# Mutations in a minibinder against a bacterial Rrf2 family regulator

The target is a bacterial transcriptional regulator of the Rrf2 family, with the sequence: MQVSKTLDYAVRSLSFMASSVDENITIKLVSEKQHIPHSYLAKIMRKLVQRGILSSSSGPDGGYFFKKDPKSISLKEVYEAIEGDLQLVDCMDGDQVCELFKTCNQRTIWDHLQLNTLDFLSKISVKDIATKKFILKLRGEHERGIKN

The starting design is a 63-residue minibinder: GPPTDAELRDRFFDIFENNMDEMLVIFDAWLRENGLPDPENDPEVMEAFYEDMFAEWARRVRQ

Backbone model:
């Protein structure tokens, strides 16, 4: 798995938008504040609208806004919108992609790693990233049983 | 007076953004004409395409 430039820019843009007091945000503002080229960002925003993460409006005051609450938009959802399905090795989803599929002793290991990675990404929201609360979520699970 | 380069760039970006589906179809053709693979992760290729499109549009607007 690799974090592409497209995914990095998508997460930066969504995080910035979730932190903004204004719900309707222009590409020009995101591009300036996040240092993302305008044309490339326009392509990313179209993909996020197409995948149902953002909505857009036209006109002189047009821009982009969240289609649903950023608390409910997981990092898994963003990853899948940008990169498609997570596949750690070619044979993980393949019926016959790998000739050794039925006898591969490694497949169980990679299946578990893939599921754990997807589970982890599903627990982090765009809002968590925007507020840096994902660190507190991870630490809070360790400390939950210490005090009442 | 005549429009500044900055004013033309603002107008073109609005056109580009509002017609993104069509622009991406044109981008695919532009990639083939220039012998380039689909560079989903290379912003510089898309910037080059954008600048080509702007230059052609601006030339027509100035006429």
């Amino acid at each position: 798995m690799q974090v592409s430039k497209t995914l990095d820019y998508a997460v930066r843009s969504l995080s910035f938008m979730a932190s903004s007091v204004d719900e309707n945000i222009t590409i020009k503002l995101v591009s300036e504040k996040q240092h993302i080229p305008h044309s490339y960002l326009a392509k990313i925003m179209r993909k996020l609208v197409q995948r149902g993460i953002l909505s857009s409006s036209s006109g002189p005051d047009g821009g982009y806004f969240f289609k649903k609450d950023p608390k409910s938009i997981s990092l898994k959802e963003v990853y899948e919108a940008i990169e498609g399905d997570l596949q750690l090795v070619d044979c993980m989803d393949g019926d016959q992609v790998c000739e050794l599929f039925k006898t591969c002793n490694q497949r169980t290991i990679w299946d578990h790693l893939q599921l754990n990675t997807l589970d982890f990404l599903s627990k982090i929201s765009v809002k968590d990233i925007a507020t840096k609360k994902f660190i507190l979520k991870l630490r809070g699970e360790h400390e939950r049983g210490i005090k009442n | 007076g005549p429009p500044t380069d900055a004013e033309l760039r603002d107008r073109f970006f609005d056109i580009f953004e509002n017609n993104m589906d069509e622009m991406l179809v044109i981008f695919d053709a532009w990639l083939r004409e220039n012998g380039l693979p689909d560079p989903e992760n290379d912003p510089e290729v898309m910037e080059a395409f954008y600048e080509d499109m702007f230059a052609e549009w601006a030339r027509r607007v100035r006429q």

All structures and effects described here are computed rather than measured, each outcome resting on how favorable the predicted interface looks.

Trial 1. Taken together, D14R/E47Q appear binding-neutral in the prediction, so the starting design remains the reference, the best design so far. On the binder's first helix, Asp14 only grazes the target's Lys28, whereas Arg14 hydrogen-bonds to the backbone of target Pro60. On the second helix, Gln47 keeps the glutamate's contact with target Pro37 and adds a hydrogen bond to target Ser39. These additional bonds bring no evident net gain.

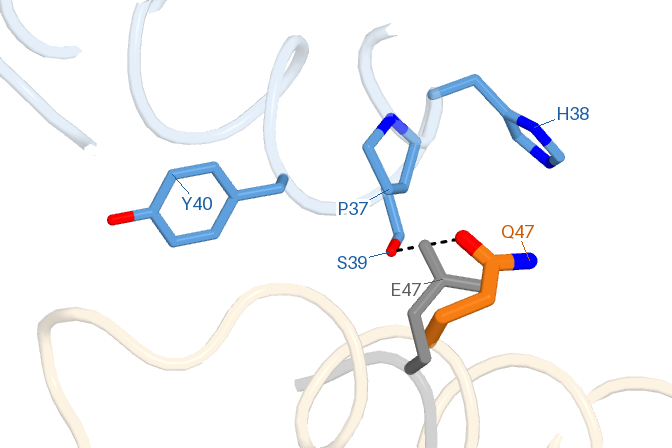
E47Q beside target Pro37, His38, Ser39 and Tyr40, with the old side chain in gray, the new one in orange and the target's residues in blue. In every panel, a dashed line is a polar contact in that particular model; only those that persist from model to model count as bonds in the text.

Trial 2. D10R/L24F likely makes the binder looser than the reference, and the variant cannot be placed reliably on the target. Both mutations lie in the first helix. Asp10 forms a salt bridge with target Lys28, which arginine would turn into a meeting of like charges. Leu24 rests against target Lys43 and Arg46, where a rigid ring may fit less well. Either could be responsible.

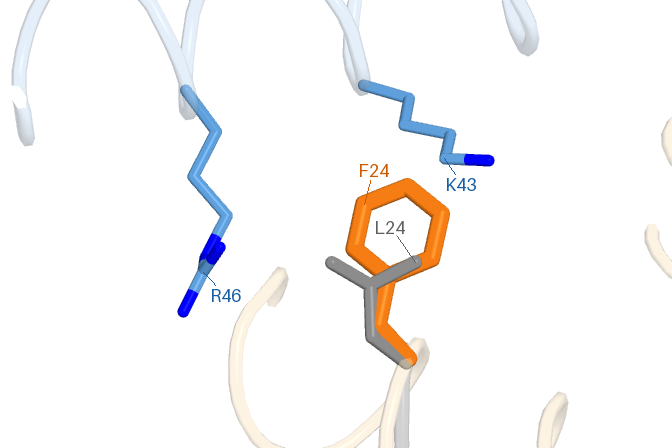
L24F near target Lys43 and Arg46, overlaid on the reference pose.

Trial 3. Swapped into the reference, F13Y/D21T is predicted to impair binding, leaving the binding mode uncertain. Phe13, in the first helix, nestles among target Ile27, His38 and Ala42, a largely nonpolar site that may not accommodate an added hydroxyl. Two turns along, Asp21 pairs with target Arg46, and neutral threonine cannot preserve that salt bridge.

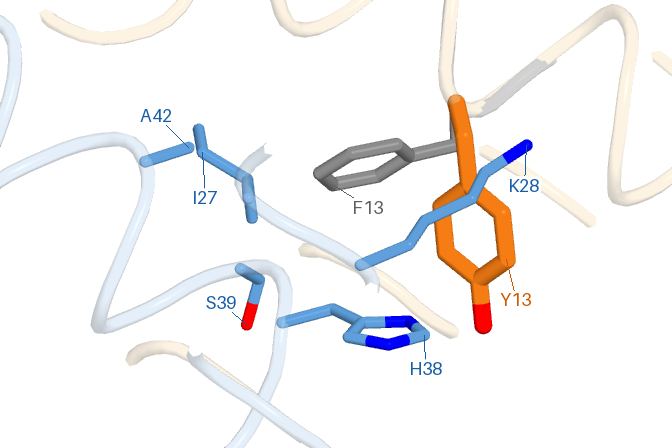
F13Y among target Ile27, Lys28, His38, Ser39 and Ala42, overlaid on the reference pose.

Trial 4. As a pair, E17G/E40Q appear to disfavor predicted binding, and no dependable pose emerges. Glu17 lies against target Ile27 and Tyr64 and hydrogen-bonds to the latter. Glycine removes that side chain and tends to destabilize helices. Glu40, in the binder's loop, makes backbone-mediated hydrogen bonds to target Thr6 and Tyr40, which glutamine could in principle retain. E17G is therefore the likelier cause, though it is not isolated.

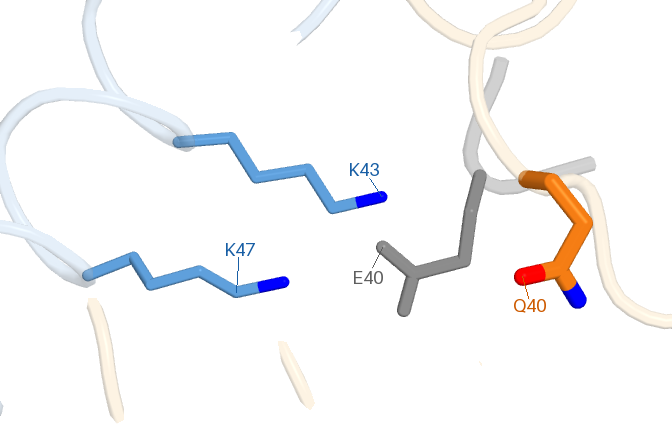
E40Q near target Lys43 and Lys47, overlaid on the reference pose.

Trial 5. M46F/A48E is expected to make the binder tighter, and this variant becomes the reference. In the second helix, Phe46 touches the same target residues as methionine, Ser39, Tyr40 and Lys43, while position 48 has no consistent contact before or after. Target Lys43 gains contacts with the binder's Met20 and Glu40, and binder Pro43 reaches target Tyr9, although binder Phe16 leaves target Ala42. The binder may sit slightly differently, but neither mutation can be credited alone.

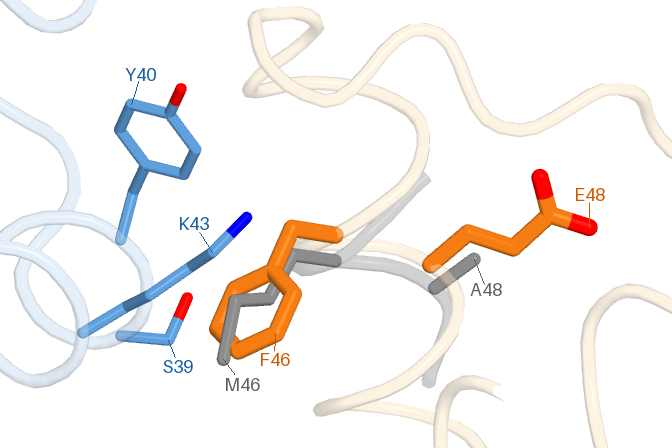
M46F/A48E with target Ser39, Tyr40 and Lys43.

Trial 6. Introduced into the reference, D14R/N18R/E33R boosts predicted binding, and all three first-helix arginines are carried forward. Arg14 just brushes target Pro60, and neither Arg18 nor Arg33 holds a steady contact, like the three residues replaced. Elsewhere, the binder's Asn41 gains a hydrogen bond to target Ser4. The contacts explain little here, and since D14R also figures in the neutral first trial, its own contribution is unclear.

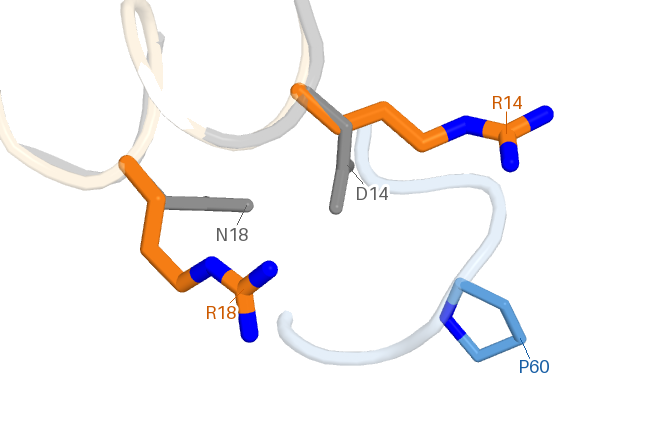
D14R/N18R near target Pro60.

Trial 7. Taken together, V25E/I26L/P39Y appear to favor binding in the model and enter the reference. Positions 25 and 26 in the first helix and 39 in the loop have no lasting target contact in either form. The loop's interactions shift, however. Binder Asn41 leaves target Ser4 for hydrogen bonds with target Tyr40 and Lys43, while binder Glu40 loses its bond to that tyrosine. The benefit may be indirect, perhaps through a reshaped loop.

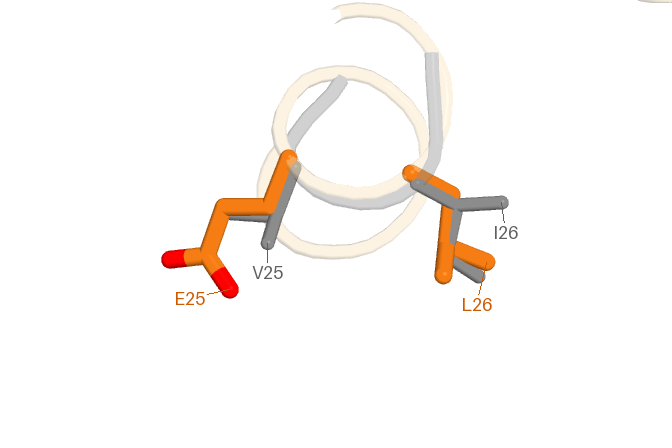
V25E/I26L, with no target residue close enough to be drawn.

Trial 8. F13I/F16V/P43G likely makes the binder much looser than the reference, with no credible placement on the target. Isoleucine offers less surface than Phe13 to target Ile27, His38 and Ala42, and valine shortens a side chain that only just reaches target Ser39. Glycine removes the ring of binder Pro43, which meets target Lys5, Tyr9 and Tyr40 from the start of the second helix. Lost packing at both helices is a plausible explanation.

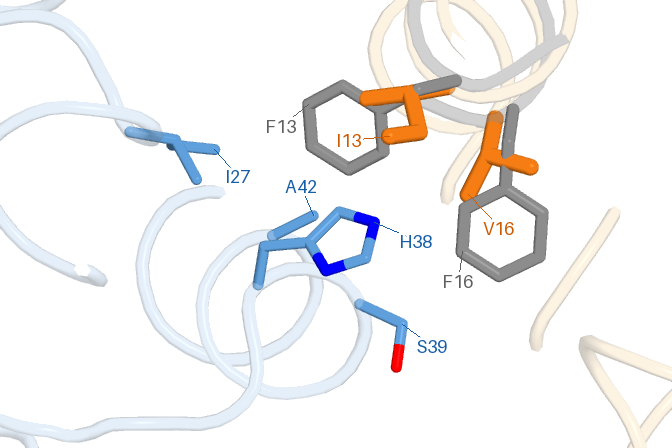
F13I/F16V near target Ile27, His38, Ser39 and Ala42, overlaid on the reference pose.

Trial 9. Swapped into the reference, F13I/E17A/E40R severely impairs predicted binding, and the pose becomes indeterminate. The binder's Phe13 and Glu17 both cover target Ile27, so smaller residues probably strip that patch, and alanine cannot hydrogen-bond to target Tyr64. Arginine also brings a positive charge to the loop position that makes a backbone hydrogen bond with target Lys43.

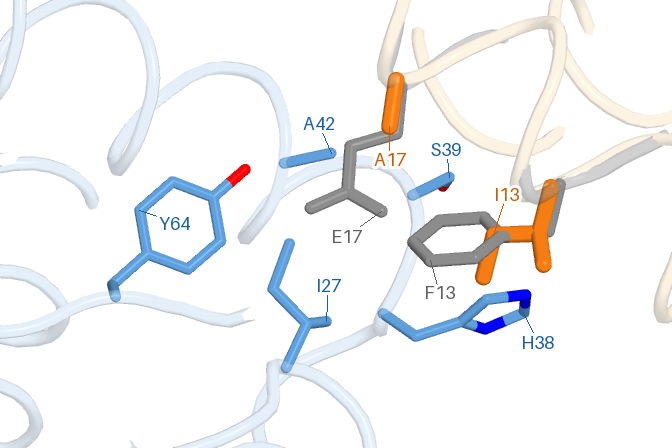
F13I/E17A near target Ile27, His38, Ser39, Ala42 and Tyr64, overlaid on the reference pose.

Trial 10. In combination, E47L/Y50L appear to disfavor predicted binding strongly, and the complex is not modelled with confidence. These second-helix positions face the start of a target helix, with binder Glu47 against target Pro37 and binder Tyr50 against target Ser39. Two leucines remove all side-chain hydrogen bonding capacity there, along with an aromatic ring, which may suit this partly polar surface poorly.

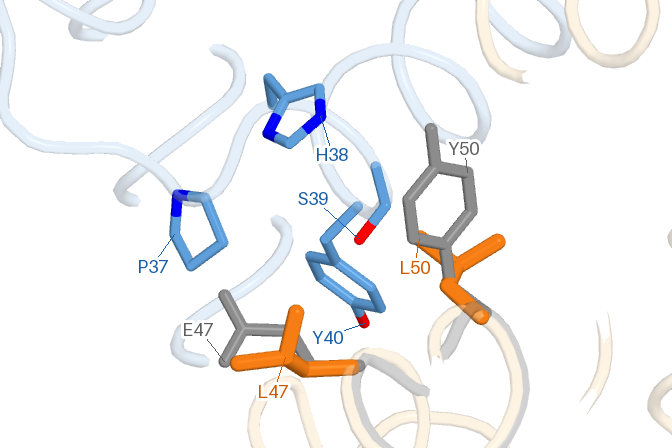
E47L/Y50L beside target Pro37, His38, Ser39 and Tyr40, overlaid on the reference pose.

Trial 11. F13Y/E40P/P43F is expected to make the binder far looser, and no convincing pose is found. Tyrosine again adds a hydroxyl beside target Ile27, His38 and Ala42. Proline restricts the loop backbone at binder position 40, which may disturb its hydrogen bond with target Lys43. Phenylalanine could crowd the space that the compact binder Pro43 occupies against target Lys5, Tyr9 and Tyr40.

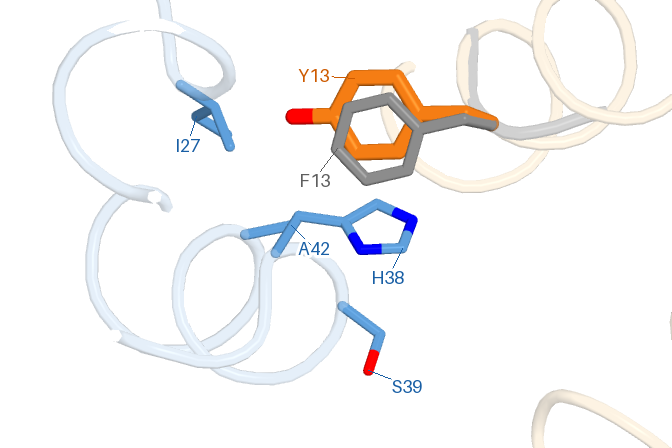
F13Y near target Ile27, His38, Ser39 and Ala42, overlaid on the reference pose.

Trial 12. Placed in the reference, L24D/E40L weakens predicted binding. Asp24 replaces the leucine's packing against target Lys43 with a salt bridge. In the binder's loop, however, Leu40 no longer holds the target, and Asn41 also loses its hydrogen bond to that lysine. New contacts from Asn41 to target Tyr40 and from binder Tyr50 to target His38 do not make up the difference. An exposed salt bridge may be a poor exchange for nonpolar contact and two hydrogen bonds.

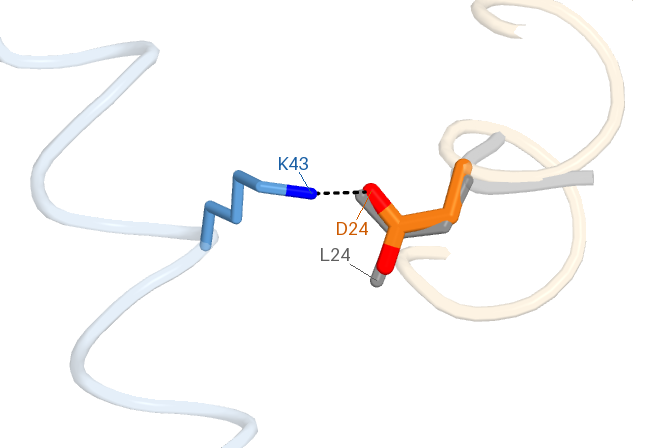
L24D beside target Lys43.

Trial 13. Together, E17N/N41F appear to disfavor binding heavily in the prediction, leaving the binder without a well-defined position. Asparagine is shorter than Glu17 and may fail to reach target Ile27 and Tyr64, consistent with the earlier glycine and alanine variants. In the loop, Asn41 hydrogen-bonds to target Tyr40 and Lys43, and phenylalanine has no polar side-chain group to offer the lysine.

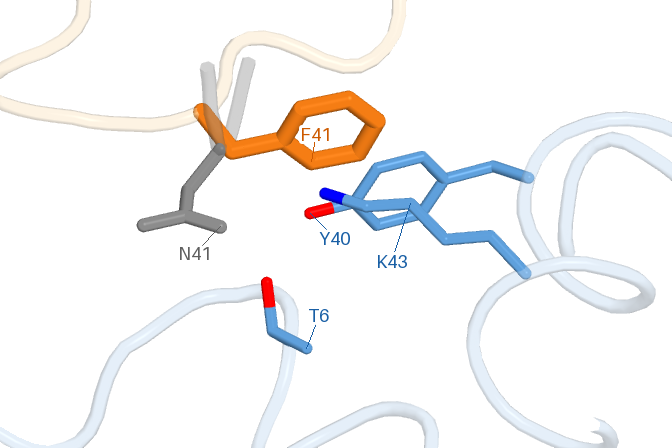
N41F near target Thr6, Tyr40 and Lys43, overlaid on the reference pose.

Trial 14. F13I/Y50K likely makes the binder much looser than the reference, with no trustworthy pose. One aromatic ring is removed from each binder helix, Phe13 from its site on target Ile27, His38 and Ala42, and Tyr50 from target Ser39. Flexible, charged lysine is probably a poor substitute for a flat packing surface. Every variant altering Phe13 has fared worse, although always alongside other mutations.

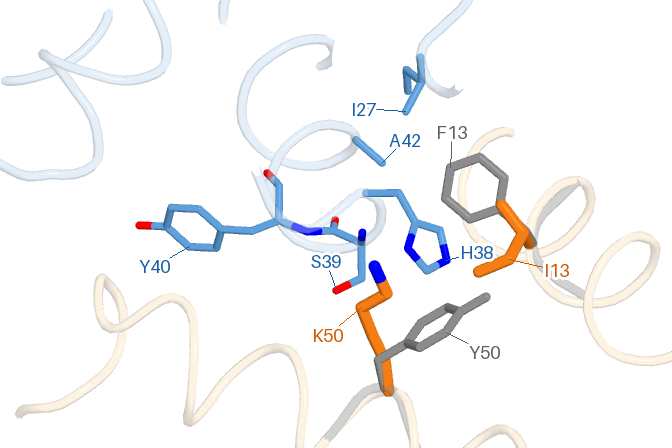
F13I/Y50K near target Ile27, His38, Ser39, Tyr40 and Ala42, overlaid on the reference pose.

Trial 15. Swapped into the reference, D21E/D42N/Y50F sharply impairs predicted binding, and the arrangement of the complex is uncertain. Binder Asp21 forms a salt bridge with target Arg46 and a hydrogen bond with target Gln50, and the longer glutamate may misplace the carboxylate. Asn42 neutralizes a loop residue that scarcely meets target Tyr40, and Phe50 lacks the hydroxyl of the tyrosine lying on target Ser39. The contacts do not fully explain so large a loss from such conservative mutations.

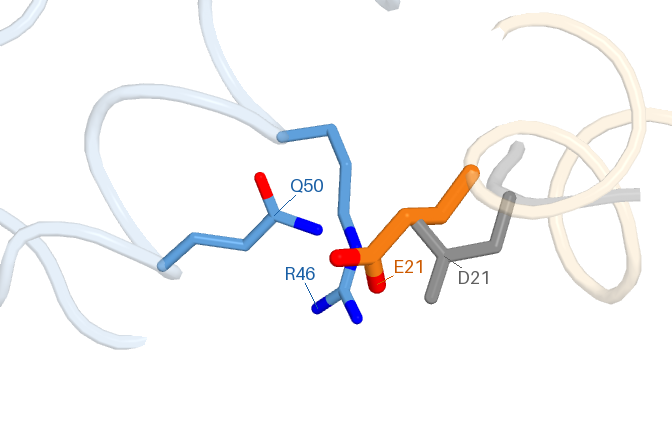
D21E near target Arg46 and Gln50, overlaid on the reference pose.

Trial 16. Taken together, F16W/F46M appear to favor predicted binding, and both are kept. Where binder Phe16 hardly reaches target Ser39, the larger tryptophan lies against it and hydrogen-bonds to its backbone, as the indole NH allows. Binder position 46 returns to methionine, keeping target Ser39 and Tyr40 but releasing Lys43, and binder Tyr50 now contacts target His38. Trp16 is the more evident source of the gain, though it is not tested alone.

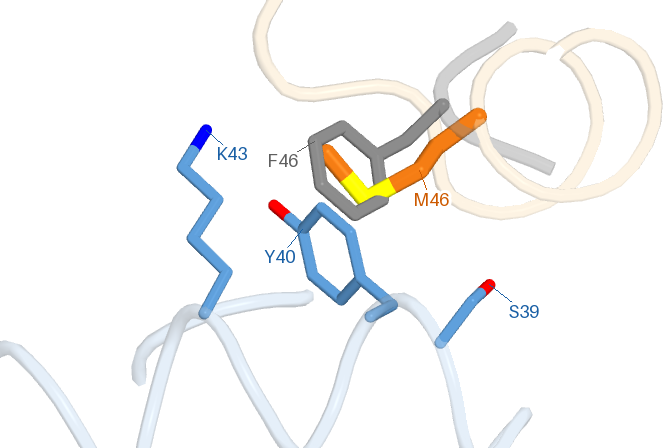
F46M beside target Ser39, Tyr40 and Lys43.

This last variant is the best design overall, with a confidently modelled interface and far better predicted binding than the start. It carries D14R/F16W/N18R/V25E/I26L/E33R/P39Y/A48E and has the sequence: GPPTDAELRDRFFRIWERNMDEMLELFDAWLRRNGLPDYENDPEVMEEFYEDMFAEWARRVRQ

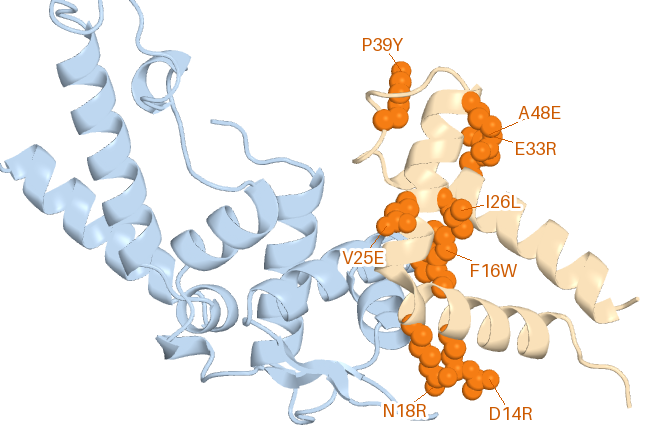
The final complex, with the target in pale blue, the binder in pale orange and the side chains that differ from the start as orange spheres.

The predictions favor a binder that grips the target's helical stretch from His38 to Arg46 with both helices and the connecting loop. Since every trial combines mutations, the preferences at single positions remain inferences. On the binder's first helix, they point to phenylalanine at 13 against target Ile27, His38 and Ala42, tryptophan at 16 to pack and hydrogen-bond at target Ser39, and a long polar glutamate at 17 for target Ile27 and Tyr64. Binder Met20 and Leu24 supply nonpolar contact along target Lys43, the short acid Asp21 pairs with target Arg46, and Arg18 reaches the backbone of target Gly59 in the final model.

In the binder's loop, the favored arrangement has Glu40 and Asn41 hydrogen-bonding to target Lys43. On the second helix, compact Pro43 fits against target Lys5, Tyr9 and Tyr40, and a large nonpolar residue at 46, methionine or phenylalanine, covers target Ser39 and Tyr40. Binder Glu47, for which glutamine seems tolerated, hydrogen-bonds to target Ser39, while binder Tyr50 offers both a ring and a hydrogen bond to target His38.

The predictions argue against shortening Glu17, replacing Phe13 or Tyr50 even with close relatives, altering Asp21 or Pro43, and putting hydrophobic residues at the loop's hydrogen-bonding positions. The favorable variants leave these anchors intact and mostly change the residues around them.